# Minibinder contacts with a histidine kinase/HSP90-like ATPase domain

The target is a histidine kinase/HSP90-like ATPase domain-containing protein from unclassified candidate division NC10.

Target sequence: MTQGLEPLPSQVGEIHLGMALERVLTCLGNVLFDEFPFVGGTTCIRHTLDPGSSPFESVTYCFAEERLFSVIWENATTDPLASSIARFGPPALRRDQGGGAGLAFLEHRWQQGDVDFIVTDFPGQDGTHSFAVEMCDARVKRGLALQTQAAEGGMGDTP

Starting minibinder: MSEKKDSPHIRLLFKYKEPIETIIEKAEEVIEEVEEELGIDLELTIEEIGEPDDEGNPGLARLFIKGDEDVDLEELLKKLKDKLKKKLGAQ

Here is the predicted structure of the unmutated complex.
Amino acid sequence: MTQGLEPLPSQVGEIHLGMALERVLTCLGNVLFDEFPFVGGTTCIRHTLDPGSSPFESVTYCFAEERLFSVIWENATTDPLASSIARFGPPALRRDQGGGAGLAFLEHRWQQGDVDFIVTDFPGQDGTHSFAVEMCDARVKRGLALQTQAAEGGMGDTP
Amino acid sequence: MSEKKDSPHIRLLFKYKEPIETIIEKAEEVIEEVEEELGIDLELTIEEIGEPDDEGNPGLARLFIKGDEDVDLEELLKKLKDKLKKKLGAQ
């Protein structure tokens, strides 16, 4: 059944989950990055990718306590889903989010140990699709989601 | 407690080998150009995180750029990055 399938990645080149921010910056040849805060006091950095050399427009690296917990490749027009299924088998979880007032997406998640691999499909208004791919530390990611829920959820229920 | 800087602002990291004073001058020139082109007021703060060393390793600086709440951050970021690459990237 799973014979010949690849393990989920926890690194790209020399950059691996858990790596210190300083080391990630050293490994990257880029000289300019966006830096933006995320929930729970985490920080992300982002750089653009050359359209001629990558199907993705940008890569984001996210850090908790200056340790890398997530790498996100963003805005691909080339479909990464079929190749991911071929490499890792069917995803363990599929989550469908309708548009409404927010962004519509279809999430496919693979899970092995503490590593999640996530392919998100964003359907466009004209039937085109863009995709994001994420490699992340599931424990850190879940902890951050719980922090966000605690900060927001209770306020909406009190009159 | 740490001093967190939420939105609305832009934070950029920049590796550099020139004196920090040169980086500051060039960044300020870019800010003035963007202010003029977009008709907005911007506030620039630069934090030196690490200095260039004698072994050829670059320094690291953080640029904080803050505008009014009605600034289109996406457009601002694109213009800033393009101009900063030209002014600071030195071919």

All structures here are computed, and effects on binding are inferred from those models rather than measured.

## The binder's first and third strands

The model output for L13I with L60I, made in the starting design, is improved binding. Binder position 13, in the first strand, keeps its backbone hydrogen bond to target F33 and its contacts with F33 and E35, and now reaches target L25. On the third strand, I60 adds target E22 to the L25 contact that leucine made. Isoleucine favors strands and may fit better against the target helix bearing E22 and L25, though neither mutation can be credited separately. This variant becomes the parent, the design in which further mutations are made.

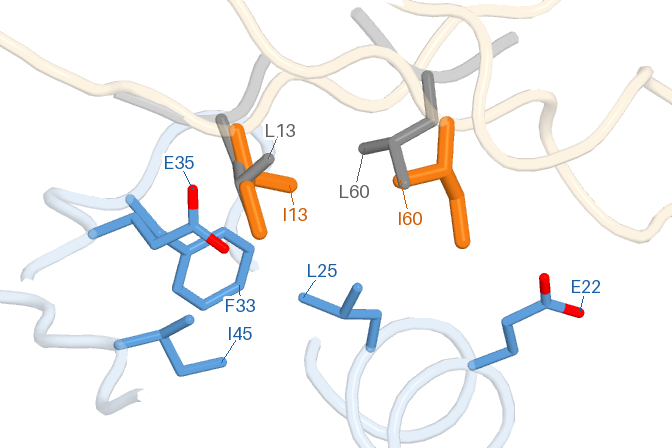
L13I and L60I near target E22, L25, F33, E35 and I45, with old side chains gray, new ones orange and target residues blue. The close-ups each come from a single predicted structure, whose polar contacts are dashed; the text follows the consensus of the predictions, so the two can differ.

## The second helix, the tail and the neighboring strand

Consider K86E with A90L, where the predicted call is enhanced binding. Binder position 86, in the second helix, makes no lasting target contact as either residue. In the tail loop, A90 touched target V31, whereas L90 lies against N30 and L32, and binder L84 now meets L32 too. Fuller burial of this target leucine is a plausible explanation, although the mutations are not separated. Both enter the parent.

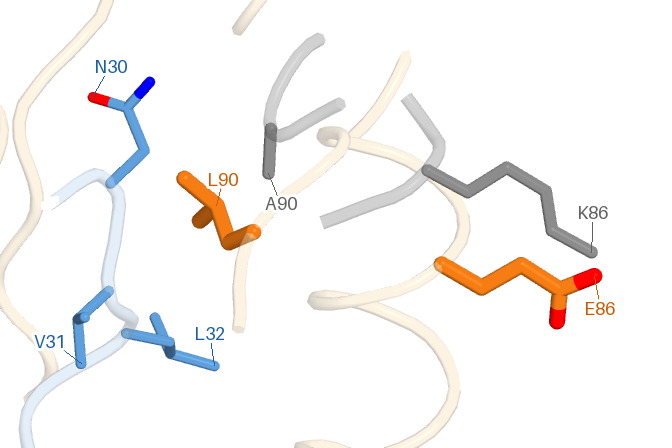
A90L and K86E, shown with target N30, V31 and L32.

Introduced into the parent, R11E with L84V produces a predicted loss in binding. Binder R11, in the first strand, forms a salt bridge with target E35. Glutamate keeps the backbone hydrogen bond to E35 but puts two negative charges close together. In the helix, V84 still touches target L32, while binder L12 loses it. Repulsion may contribute, as may valine's poorer fit to helices. The parent is retained.

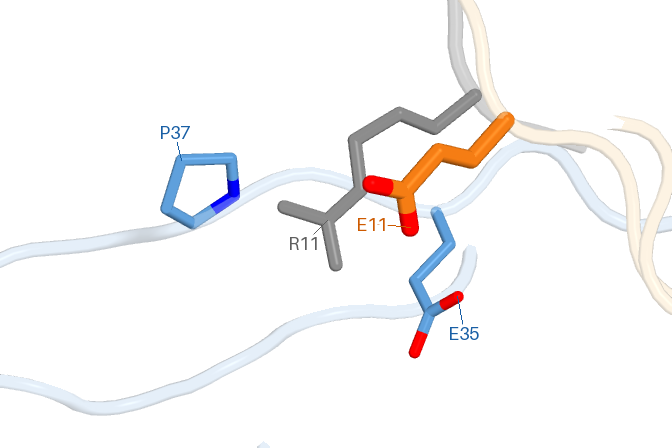
R11E beside target E35 and P37.

When F14Y and K85E are introduced, modelled binding is greatly weakened. In the binder's first strand, Y14 touches target V31 as well as the L32 that phenylalanine met. In the helix, K85 lay against target L32 and hydrogen-bonded to T48, but E85 only grazes L32. The binder's tail also loosens, with Q91 losing its backbone hydrogen bonds to target N30 and L32. Either mutation could be responsible, and neither is kept.

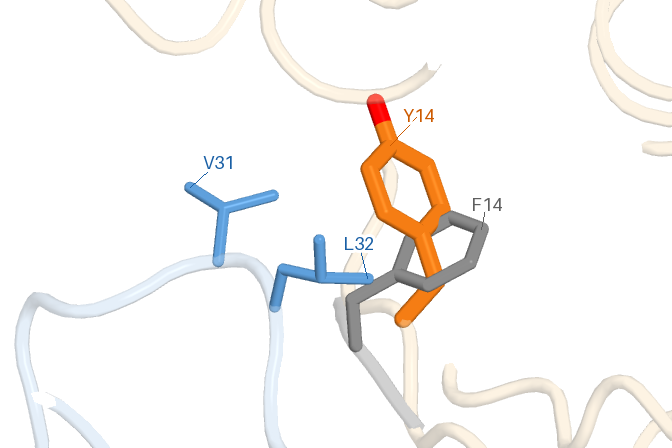
F14Y beside target V31 and L32.

## Along the strand pairing

For I13M with K15R, the model reports impaired binding. Binder M13 keeps the backbone bond to target F33 but gives up isoleucine's side-chain contacts with L25 and F33. Binder K15, further along the strand, hydrogen-bonds to the backbone of target L25 and L28, where a helix ends. Arginine bonds to the backbone of T26 instead, touching L25, T26 and G29. Lysine's compact charged tip may suit the carbonyls there better. The parent stays.

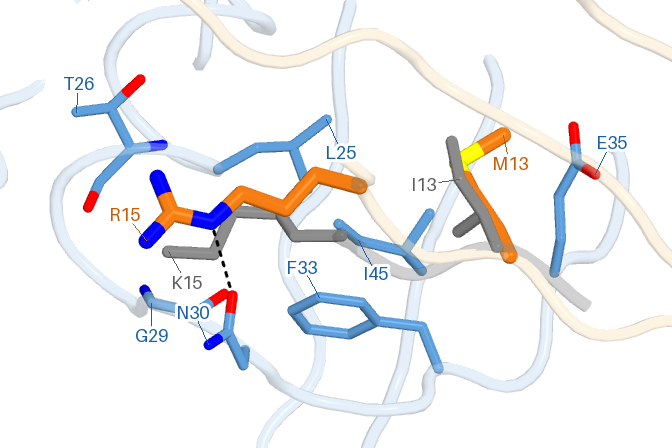
K15R and I13M with target L25, T26, G29, N30, F33, E35 and I45.

Take F14L with R62N, predicted to reduce binding sharply. In the parent, binder F14 touches target L32, and R62 reaches from the third strand to form a salt bridge with target E35. The variant removes both the ring and the charge, and the model cannot place it reliably, so its contacts offer no explanation. It is discarded.

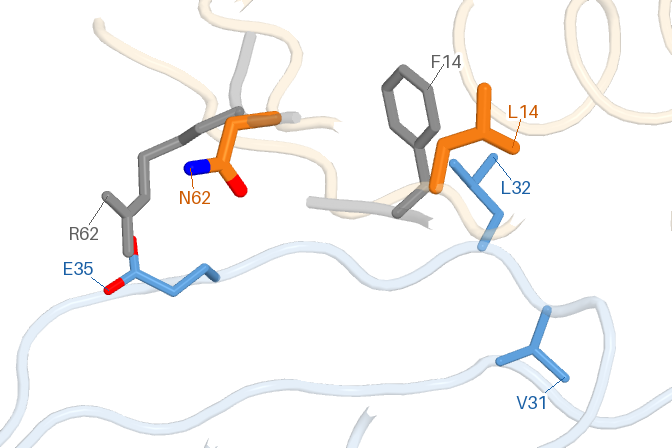
F14L and R62N with target V31, L32 and E35.

In the parent, R11F with K81Q brings a computed loss in binding. Binder F11 keeps the backbone bond and contact with target E35, but cannot form a salt bridge. In the helix, Q81 still meets target L32 but loses lysine's salt bridge to D34. Removing positive partners from two neighboring acids probably costs something, though the shares are unknown. Neither mutation is carried forward.

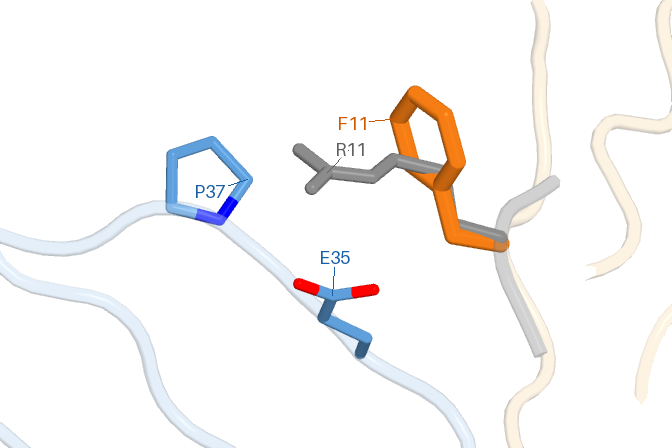
R11F beside target E35 and P37.

When L12F is introduced alone, predicted binding is improved. This first-strand binder position touches target L32 and D34 both before and after, and the neighboring binder I13 gains contact with target I45. The larger ring presumably fills the same space more completely, perhaps settling the strand against the target. L12F joins the parent.

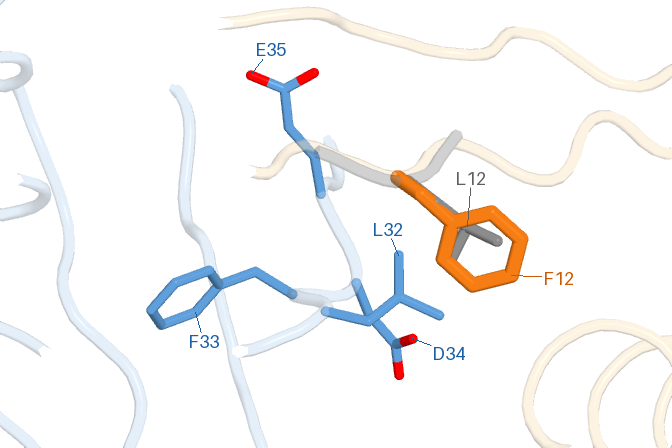
L12F with target L32, F33, D34 and E35.

The model output for I13E with K15F is severely impaired binding. Binder I13 sits among target L25, F33 and I45, an unfavorable setting for a charge, and phenylalanine cannot donate the hydrogen bonds that binder K15 makes to the target backbone. Both are chemical inferences, since no trustworthy arrangement of the complex emerges. The parent is unchanged.

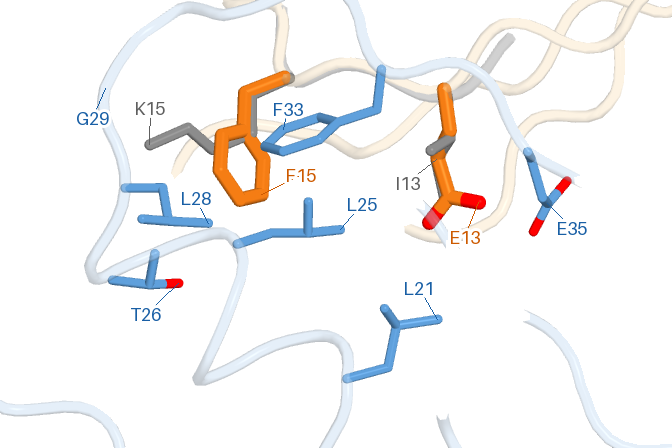
The I13E and K15F variant laid onto the parent's pose, with target L21, L25, T26, L28, G29, F33 and E35.

## Side chains facing the target strand

For R11N with L77H, the predicted call is little change in binding. Binder N11 preserves the backbone bond and contact with target E35, and in this parent R11 has no salt bridge to lose. In the second helix, binder L77 only brushed target D34, whereas H77 touches it and forms a hydrogen bond. Both changes may be neutral, or they may cancel. The parent is kept.

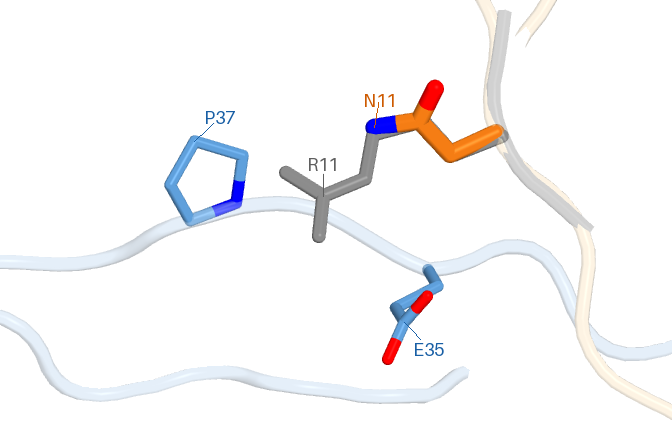
R11N beside target E35 and P37.

Introduced by itself, F14Y produces a large predicted loss in binding. Binder F14 touches target L32, but with tyrosine the model finds no dependable placement. The only addition is a hydroxyl, which may crowd a tight nonpolar site or disturb the binder's own core. F14Y could therefore account for the earlier loss alongside K85E. The parent keeps F14.

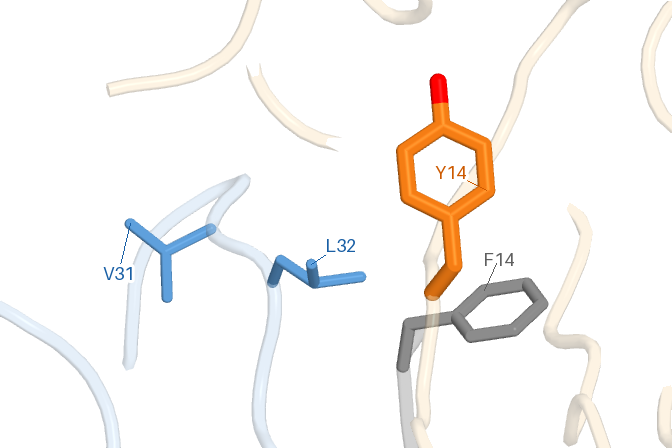
The single mutation F14Y with target V31 and L32.

When I13M is introduced alone, modelled binding is essentially unchanged. Binder M13 retains the backbone bond to target F33 and contact with I45, trading side-chain contacts with L25 and F33 for L21 and E35. The site seems to accept another flexible, nonpolar shape. This casts suspicion on K15R in the earlier pair, although that parent lacked L12F. The parent keeps I13.

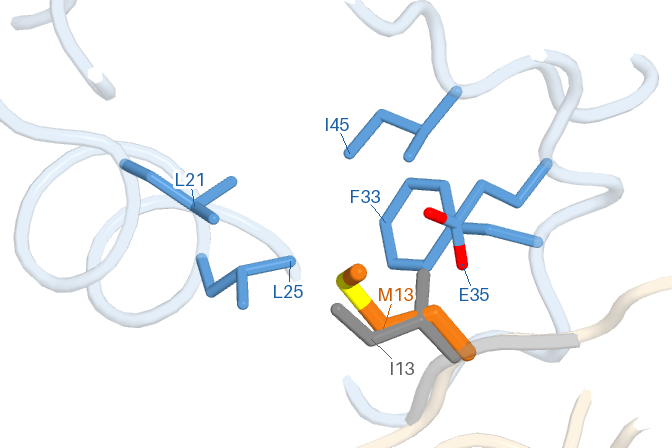
I13M with target L21, L25, F33, E35 and I45.

For R11Y, the model reports impaired binding. Binder Y11 makes the same backbone bond and contact with target E35 as arginine, while binder I60 loses touch with target E22. The local contacts do not explain the loss, though a bulky neutral ring may suit this acidic neighborhood poorly. R11 stays.

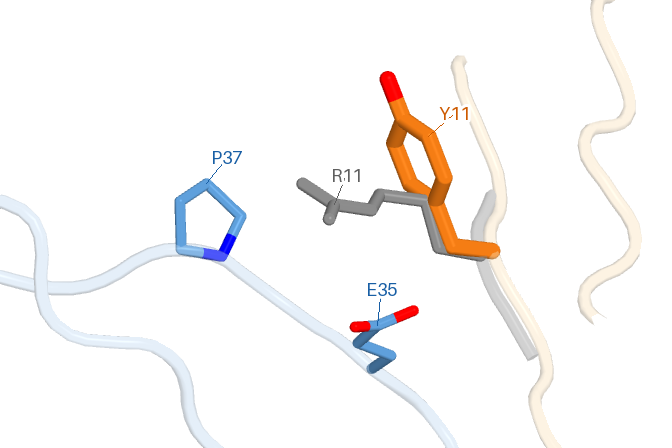
R11Y beside target E35 and P37.

Consider I13F with F14L, predicted to reduce binding greatly. Binder F13 adds target L21 and E35 to the contacts of isoleucine, and L14 still touches target L32. However, binder L90 leaves target N30 and L32, and Q91 loses its backbone bond to N30. Extra contacts in one place do not guarantee a better interface, and a reshaped strand may be displacing the tail. Neither mutation is kept.

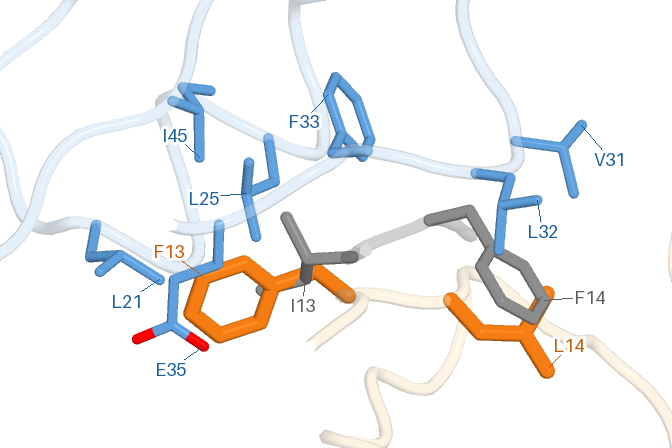
I13F and F14L with target L21, L25, V31, L32, F33, E35 and I45.

In the parent, R11L with F14I produces a large computed loss in binding. Binder R11 and F14 contact target E35 and L32 respectively, but the variant's position on the target is too uncertain for a comparison. The result fits a need for phenylalanine at position 14, without clearing L11. The parent stands.

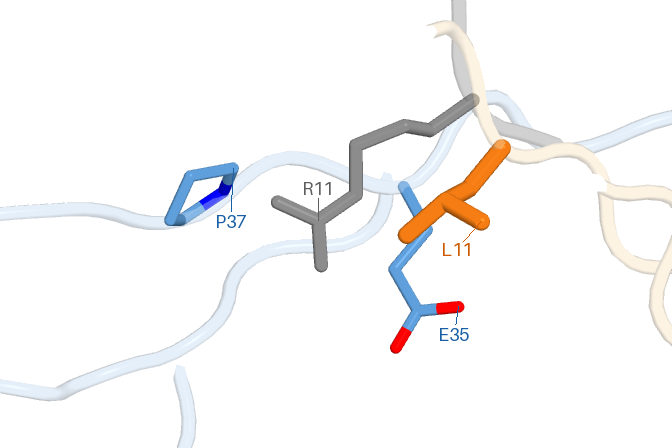
R11L beside target E35 and P37.

## The target helix and adjoining strand

When I49L and I60V are introduced, predicted binding is weakened. Binder I49, in the second strand, grazes target E22, while L49 has no persistent contact. The shorter binder V60 keeps target L25 but loses E22. Reduced coverage of the target helix is a reasonable explanation, and the parent retains both isoleucines.

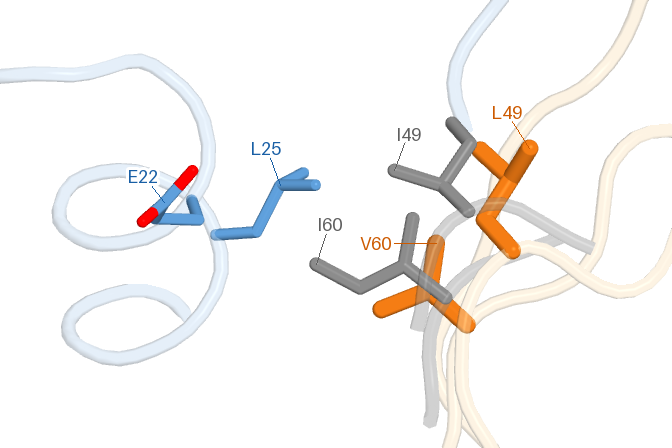
I60V and I49L with target E22 and L25.

The model output for F14T with I49V is strongly impaired binding. Binder T14 still touches target L32 and adds a hydrogen bond to the backbone of V31, while V49 loses the faint contact with target E22. The new bond probably cannot make up for the missing ring, though the two mutations are not separated. Both are set aside.

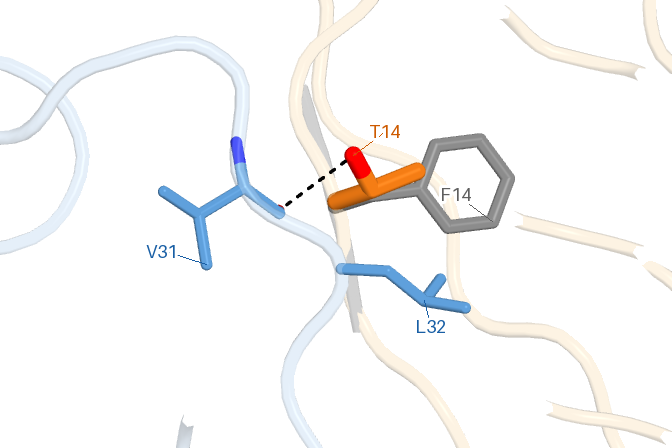
F14T beside target V31 and L32.

## What the target wants

The best design carries L12F, L13I, L60I, K86E and A90L. It is predicted to bind far better than the starting design, with a confidently modelled interface.

Final sequence: MSEKKDSPHIRFIFKYKEPIETIIEKAEEVIEEVEEELGIDLELTIEEIGEPDDEGNPGIARLFIKGDEDVDLEELLKKLKDKLKEKLGLQ

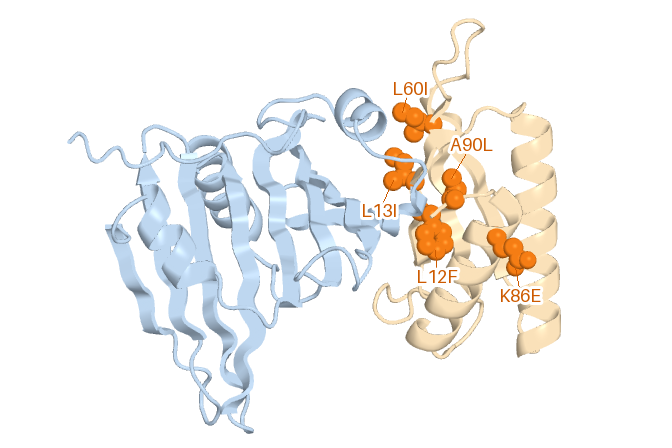
The final complex, with the target pale blue, the binder pale orange and side chains that differ from the start as orange spheres.

The predictions favor a binder strand paired with the target's, with backbone hydrogen bonds from binder positions 11 and 13 to target E35 and F33, and from tail residue Q91 to N30 and L32. They favor nonpolar cover over target L32 from binder F12, F14, L84 and L90, helped by the long side chains of K81 and K85. Position 14 looks least tolerant: every variant replacing its phenylalanine fares far worse, although only tyrosine is tested alone.

Toward the target helix, the models favor isoleucine or methionine at binder position 13, isoleucine at 60, and lysine at 15 to meet the backbone of target L25 and L28. For target D34 and E35, they favor positive partners in binder K81 and R62, with arginine or possibly asparagine at 11. They argue against an aromatic or acidic residue at 11 and, less certainly because the mutations come in pairs, against a charge at 13, replacing K15 or shortening I60.